# Substitutions in a nanobody against gem-associated protein 6

The target was gem-associated protein 6 isoform X2, from Neognathae.

Target sequence: MNDWQRKSPLDWETYVNKMVKVAAIEKHEYEGWVLTVDPVSASIVLATFLENEKVSISVVLGHAVQEVEILKEGDDEMKQRLSCIFAPEESKAYSPEELEKRKNNLKTWLETNHIPVTEQEREL

Starting nanobody, numbered sequentially: QVQLQESGGGLVQSGGSLRLSCAASRNISSFNAMGWYRQAPGNQRELVASIHRRGRTIYVDSVKGRFTISRDIAENTVYLQMNSLNPEDTAVYYCKGWELSGNIFNPYWGKGTQVTVSS

Backbone model:
Amino acid sequence: MNDWQRKSPLDWETYVNKMVKVAAIEKHEYEGWVLTVDPVSASIVLATFLENEKVSISVVLGHAVQEVEILKEGDDEMKQRLSCIFAPEESKAYSPEELEKRKNNLKTWLETNHIPVTEQEREL
Amino acid sequence: QVQLQESGGGLVQSGGSLRLSCAASRNISSFNAMGWYRQAPGNQRELVASIHRRGRTIYVDSVKGRFTISRDIAENTVYLQMNSLNPEDTAVYYCKGWELSGNIFNPYWGKGTQVTVSS
């Protein structure tokens, strides 16, 4: 379990709506706005704004994360844009039921939207 | 091609109500989110309300309690019920949909419908 995975769901939540650079294993790097972090696997869901108002979605698996650098904070307009893309269930507690509910919501969102998922990623 | 068509705009007195409709040429359950935006003369287009595929809604503060976004999947239509209208709500209202294809969210816009609120 890496340093990123050892953080808490509260810690991961502080990254939501921020622009980050994610250094991953095998020298991969990803950059984008954090939509959510899976509270079970620590996998990061990123949004990248493209031309013509299109938005690219990427998932970085929590076990592959080596470092996350915050590049900038989202203003209210950016937070509003991001919430139009993904609206996770409100979570007040980190009970097993609430964590599983958040994971299932994210998993359902990814599958319904046909975002590629490996066998390991299906546990999201 | 996805087509979105707004209707229900018009002239209304302050304090009045209107219901906007946005008919889609394709099953609206395929959209990850749909919403209403508005643009007053000289201003940028701004979000008014949004509804996600699983039913969660978002409203900007200026319309909370007055406007309600809803949808009817069987009719392939998204609605905006606008109550307690005031002149500051005067704008062209646009319907927007977001559809994910692969890992890319693609936006689709309607042509807009004018709402004018007289004092």
């Amino acid at each position: 379990m890496n340093d990123w995975q050892r953080k808490s769901p509260l810690d991961w939540e502080t990254y939501v709506n921020k622009m980050v650079k994610v250094a991953a294993i095998e020298k991969h790097e990803y950059e984008g706005w954090v939509l959510t972090v899976d509270p079970v696997s620590a996998s990061i869901v990123l949004a990248t704004f493209l031309e013509n108002e299109k938005v690219s979605i990427s998932v970085v698996l929590g076990h592959a994360v080596q470092e996350v650098e915050i590049l900038k904070e989202g203003d209210d307009e950016m937070k509003q844009r991001l919430s139009c893309i993904f609206a996770p269930e409100e979570s007040k507690a980190y009970s097993p039921e609430e964590l599983e509910k958040r994971k299932n919501n994210l998993k359902t969102w990814l599958e319904t939207n046909h975002i590629p998922v490996t066998e390991q990623e299906r546990e999201l | 091609q996805v087509q979105l068509q707004e209707s229900g705009g018009g002239l209304v007195q302050s304090g009045g109500s209107l219901r906007l409709s946005c008919a889609a040429s394709r099953n609206i359950s395929s959209f990850n989110a749909m919403g209403w935006y508005r643009q007053a003369p000289g201003n940028q287009r701004e979000l008014v309300a949004s509804i996600h595929r699983r039913g969660r809604t978002i409203y900007v503060d200026s319309v909370k309690g007055r406007f309600t976004i809803s949808r009817d999947i069987a009719e392939n239509t998204v609605y905006l019920q606008m109550n307690s209208l005031n002149p500051e709500d005067t704008a062209v209202y646009y319907c927007k949909g977001w559809e994910l294809s692969g890992n890319i969210f693609n936006p689709y816009w309607g042509k807009g419908t004018q709402v004018t609120v007289s004092s």

All structures and binding outcomes here were predicted by computation, and none was measured experimentally.

## Phe100 and Ile103

Phenylalanine in place of Leu100 and isoleucine in place of Asn103, both in the nanobody's CDR3, were predicted to impair binding severely. Leu100 had packed against target Asn113 and Ile115, while Asn103 had hydrogen-bonded to target Ser56 and Ile57. Isoleucine's side chain cannot form such bonds, but the variant could not be placed reliably, leaving the cause uncertain.

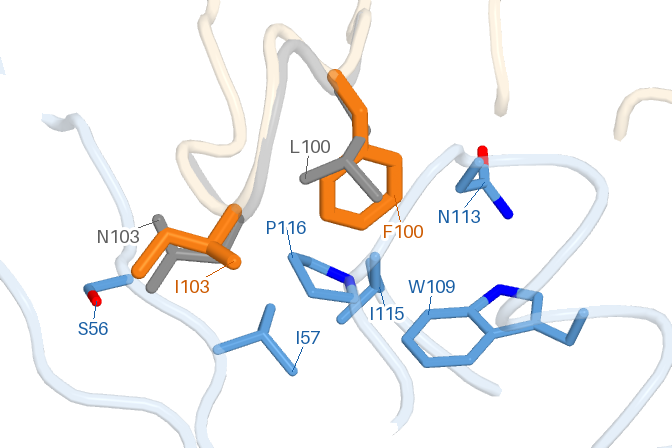
Phenylalanine in place of Leu100 and isoleucine in place of Asn103 (old side chains gray, new orange), with target Ser56, Ile57 and Ile115 in blue. The close-ups each come from a single predicted structure, whose polar contacts are dashed; the description keeps to bonds found in a majority of the models.

## Asn52, Asn54 and Leu105

Predicted affinity increased with asparagine in place of both His52 and Arg54 in CDR2 and leucine in place of Phe105 in CDR3.

Asn52 lost histidine's hydrogen bonds to the target backbone at Ser83 and Cys84, and position 54 lost only marginal contacts. Leu105 kept the backbone hydrogen bond to target Val55 and packing against Val55 and Ile85, giving up Ile57 and Trp109. These losses did not explain the gain. All three substitutions were carried forward.

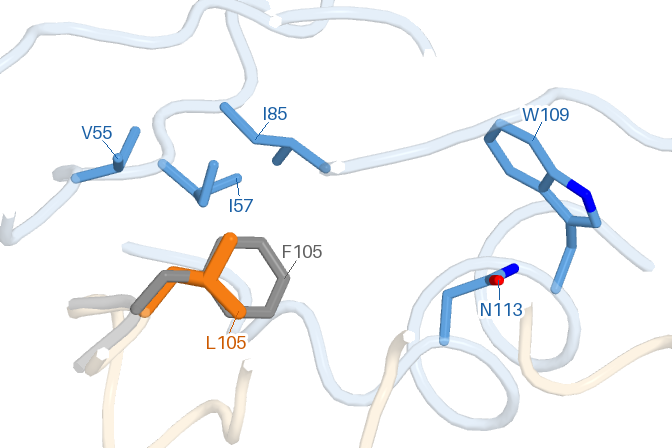
Leucine in place of Phe105, with target Val55, Ile57, Ile85 and Trp109.

## His53, Ile103 and Asp107

With histidine in place of Arg53 in CDR2, isoleucine in place of Asn103 and aspartate in place of Pro107 in CDR3, predicted affinity decreased sharply. No reliable complex emerged. Asn103's side-chain hydrogen bonds were again removed, and Pro107 had rested against target Glu53 and Lys54, where the glutamate might repel an aspartate.

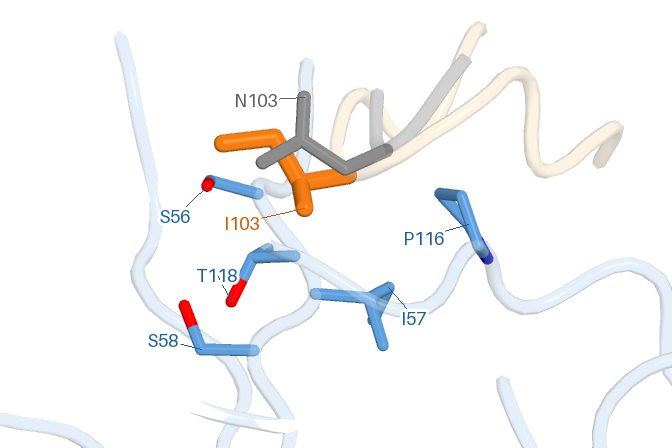
Isoleucine in place of Asn103, overlaid on the earlier design's pose, with target Ser56, Ile57 and Pro116.

## Val52, Gly56 and Tyr105

Valine in place of Asn52, glycine in place of Arg56 in CDR2 and tyrosine in place of Leu105 were together computed to be unfavorable. Val52 only grazed the target, and Gly56 lost arginine's light contact with target Ala87 and Pro88. Tyr105 added packing against target Ile57, although its hydroxyl may have suited that nonpolar patch poorly.

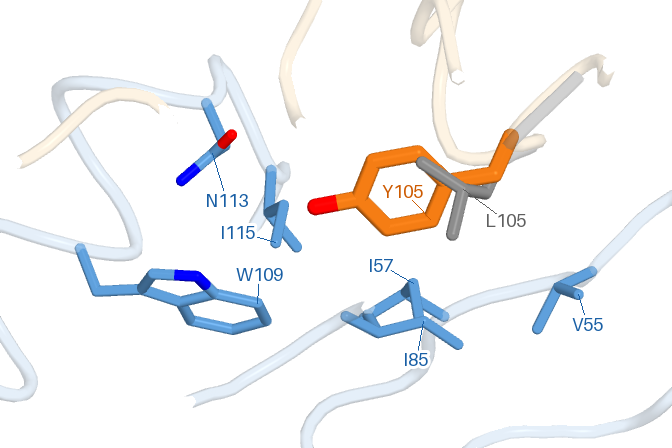
Tyrosine in place of Leu105, with target Val55, Ile57 and Ile85.

## Tyr53

Tyrosine in place of Arg53 left predicted affinity essentially unchanged. Arginine had brushed target Thr112, whereas tyrosine packed against target Trp109, as nanobody Asn32 now did too. The added contact brought no evident benefit, and Arg53 stayed.

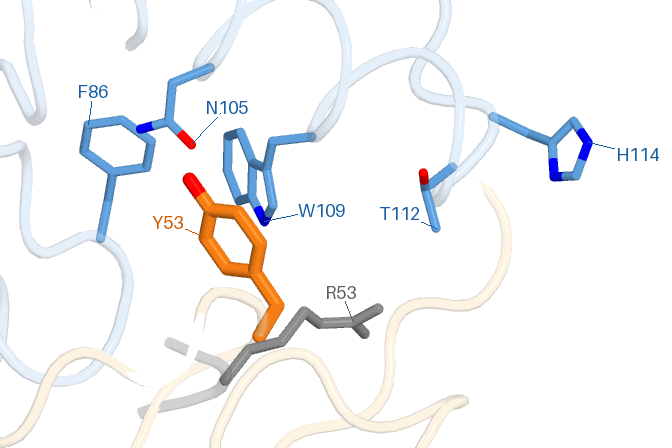
Tyrosine in place of Arg53, with target Trp109 and Thr112.

## Thr52

Threonine in place of Asn52 was predicted to improve binding and was carried forward. Asparagine had scarcely reached target Ala87, whereas threonine packed against it. Its compact, methyl-bearing side chain plausibly fitted this small nonpolar loop residue better.

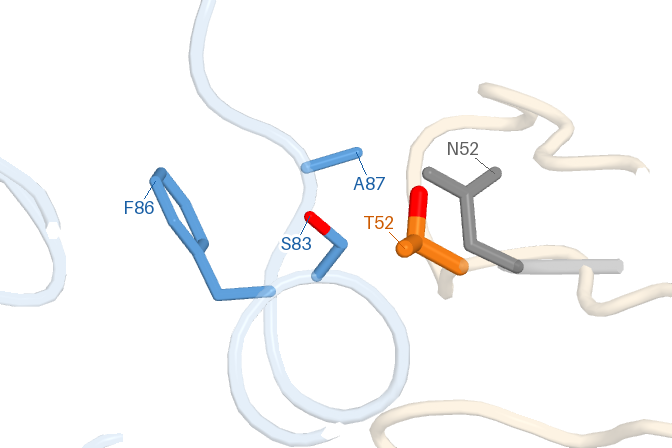
Threonine in place of Asn52, with target Ser83, Phe86 and Ala87.

## Phe103 and Phe105

A variant with phenylalanine in place of both Asn103 and Leu105 was predicted to bind much worse. Both positions kept their backbone pairing with the target strand, and the rings gained packing against target Ile115 and, for Phe105, Phe86. However, Asn103's side-chain hydrogen bonds to target Ser56 and Ile57 disappeared, as did position 105's packing against target Val55. Extra hydrophobic contact apparently could not compensate.

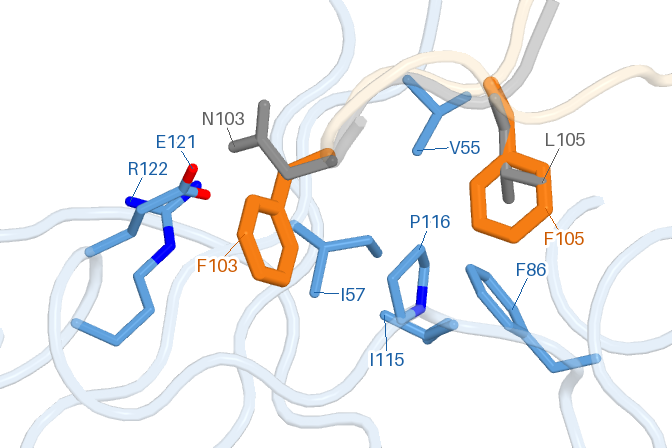
Phenylalanine in place of Asn103 and Leu105, with target Val55, Ile57, Phe86 and Ile115.

## Tyr56 and Phe100

With tyrosine in place of Arg56 and phenylalanine in place of Leu100, predicted affinity increased, making this the best design so far. Tyr56 lay against target Ala87 and Pro88, as arginine had. Leu100 had contacted target His114 and Ile115, whereas Phe100 reached Ile57, Trp109, Asn113 and Ile115.

Nanobody Asn32 gained hydrogen bonds to target Trp109 and Asn113, while Thr52 and Leu105 lost their packing against target Ala87 and Ile57, respectively. Phe100 may have filled a largely hydrophobic patch more completely, but neither substitution was tested alone.

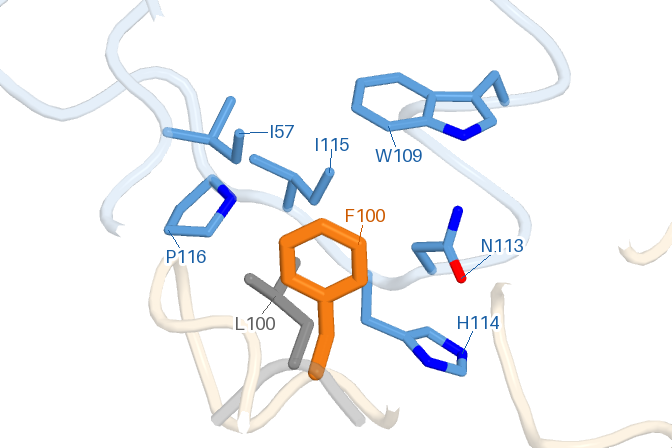
Phenylalanine in place of Leu100, with target Ile57, Trp109, Asn113 and Ile115.

## Ala102

Alanine in place of Gly102 in CDR3 was computed to be neutral. Glycine had skimmed target residues Asn113 to Pro116, and the added methyl group settled against Pro116. The substitution was not kept.

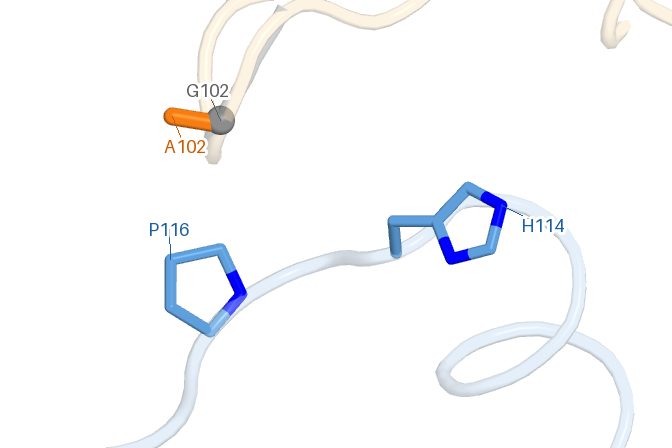
Alanine in place of Gly102, with target His114 and Pro116.

## Phe32 and His53

Phenylalanine in place of Asn32 in CDR1, combined with histidine in place of Arg53, was computed to be strongly unfavorable. Both new residues packed against the target, but Asn32's hydrogen bonds to target Trp109, Asn113 and the Ile85 backbone were lost, along with Arg53's bond to Asn113. The salt bridge from nanobody Lys96 to target Glu53 also disappeared. Covering polar groups without supplying partners probably carried a cost.

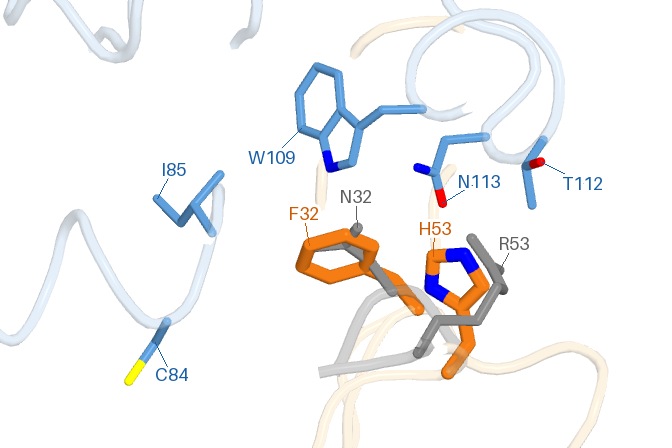
Phenylalanine in place of Asn32 and histidine in place of Arg53, with target Ile85, Trp109, Thr112 and Asn113.

## Trp50 and Tyr107

Tryptophan in place of Ser50 in CDR2 and tyrosine in place of Pro107 were predicted to impair binding greatly. Ser50 had sat against target Cys84, and Pro107 against target Glu53 and Lys54. Either large ring may have crowded the interface, but there was no dependable model of the complex to show this.

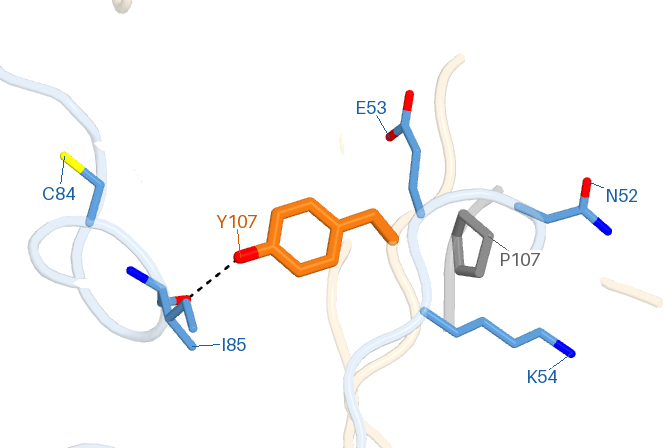
Tyrosine in place of Pro107, with target Asn52, Glu53 and Lys54.

## Met105

Methionine in place of Leu105 made little difference to predicted affinity, so leucine remained. Similarly sized and nonpolar, methionine preserved the backbone hydrogen bond to target Val55 and the packing against Val55 and Ile85.

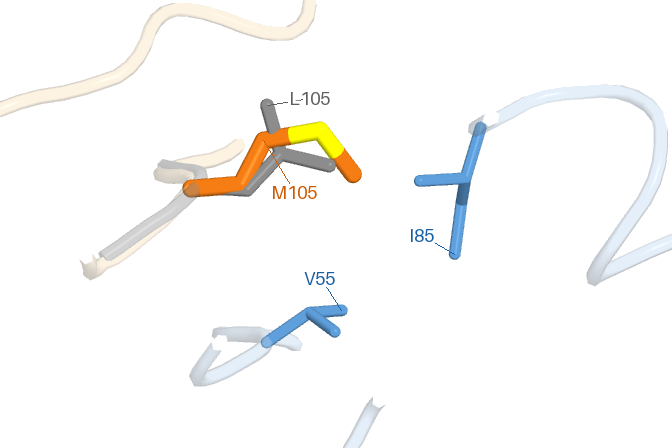
Methionine in place of Leu105, with target Val55 and Ile85.

## Tyr52, Thr53 and Val105

A variant with tyrosine in place of Thr52, threonine in place of Arg53 and valine in place of Leu105 was predicted to bind far worse. Tyr52 gained packing and a hydrogen bond around target Ser83, but Thr53 lost arginine's bond to target Asn113, and Val105 exchanged target Ile85 for Ile57. Nanobody Ile58 also lost its packing against target Cys84. Shorter reach at 53 or 105, or bulk at 52, could have been responsible.

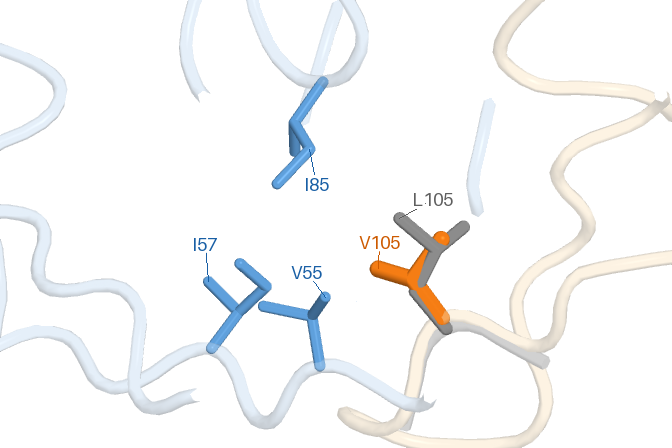
Valine in place of Leu105, with target Val55, Ile57 and Ile85.

## Asp102

With aspartate in place of Gly102, predicted affinity decreased steeply. Glycine's light contacts with target Asn113 to Pro116 gave way to a glancing contact with target Glu119. Repulsion between the acids, or the cost of partly burying a charge, may have caused the decline.

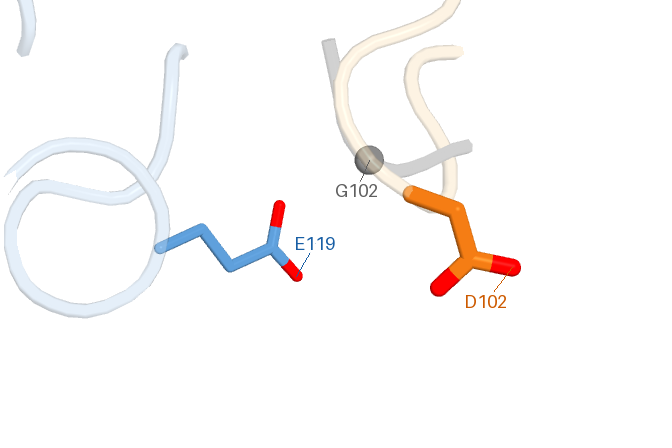
Aspartate in place of Gly102, with the earlier nanobody overlaid on the new pose and target Glu119 drawn.

## Met102

Methionine in place of Gly102 left predicted binding about the same and was not adopted. Like alanine, it packed against target Pro116, which glycine had only grazed. This suggested that aspartate's penalty came from charge rather than size.

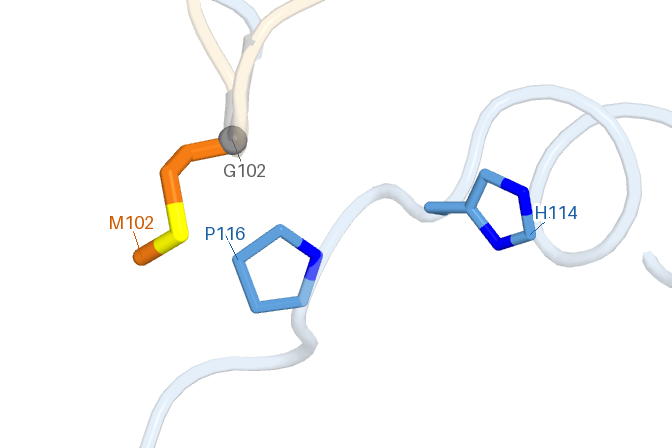
Methionine in place of Gly102, with target His114 and Pro116.

## Val56 and Asn100

Valine in place of Tyr56 and asparagine in place of Phe100 were computed to be highly unfavorable. Val56 retained contact with target Ala87 but lost Pro88. Asn100 hydrogen-bonded to the backbone of target Asn113 but gave up Ile57, Trp109 and Ile115. New polar contacts apparently did not repay the lost nonpolar packing.

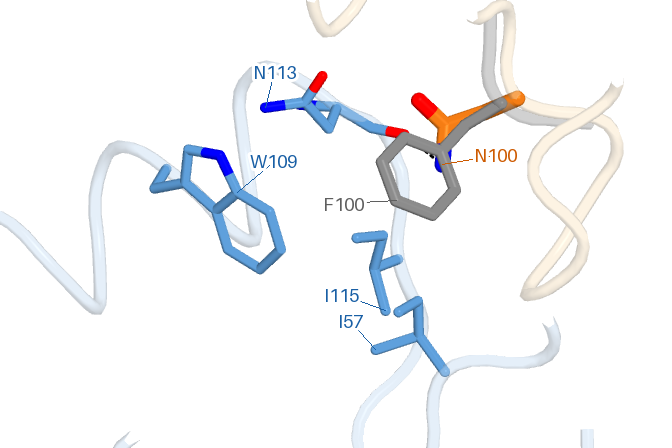
Asparagine in place of Phe100, with target Ile57, Trp109, Asn113 and Ile115.

## The design with Thr52, Asn54, Tyr56, Phe100 and Leu105

The best design overall carried threonine in place of His52, asparagine in place of Arg54, tyrosine in place of Arg56, phenylalanine in place of Leu100 and leucine in place of Phe105. It was predicted to bind far better than the starting nanobody, with a confidently modelled interface.

Final sequence: QVQLQESGGGLVQSGGSLRLSCAASRNISSFNAMGWYRQAPGNQRELVASITRNGYTIYVDSVKGRFTISRDIAENTVYLQMNSLNPEDTAVYYCKGWEFSGNILNPYWGKGTQVTVSS

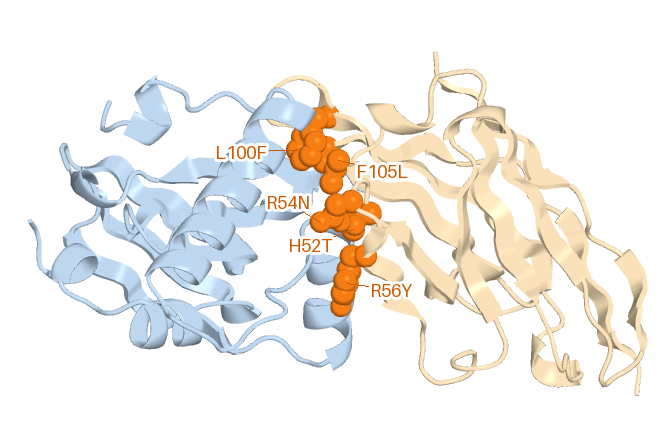
The final complex, with the target pale blue, the nanobody pale orange and the substituted side chains as orange spheres.

## What the predictions favored

The predictions favored a CDR3 whose backbone paired with target Ile57 and Val55 through nanobody positions 103 and 105. Polar side chains supported this arrangement: Asn103 bonded to the same strand, Asn32 and Arg53 to the target helix bearing Asn113, and Lys96 to target Glu53.

For packing, the favored nanobody had aromatic residues at 100, facing target Ile57, Trp109 and Ile115, and at 56, facing target Ala87 and Pro88, although these were only assessed alongside other substitutions. Leucine and methionine served equally at 105, and threonine outperformed asparagine at 52. Position 102 accepted glycine, alanine or methionine.

The clearest thing to avoid was aspartate at 102. Combined substitutions also argued against hydrophobic replacements for Asn32 or Asn103, large rings at 50, 52 or 107, and shrinking the aromatic pair. Additional contacts alone did not reliably increase predicted affinity.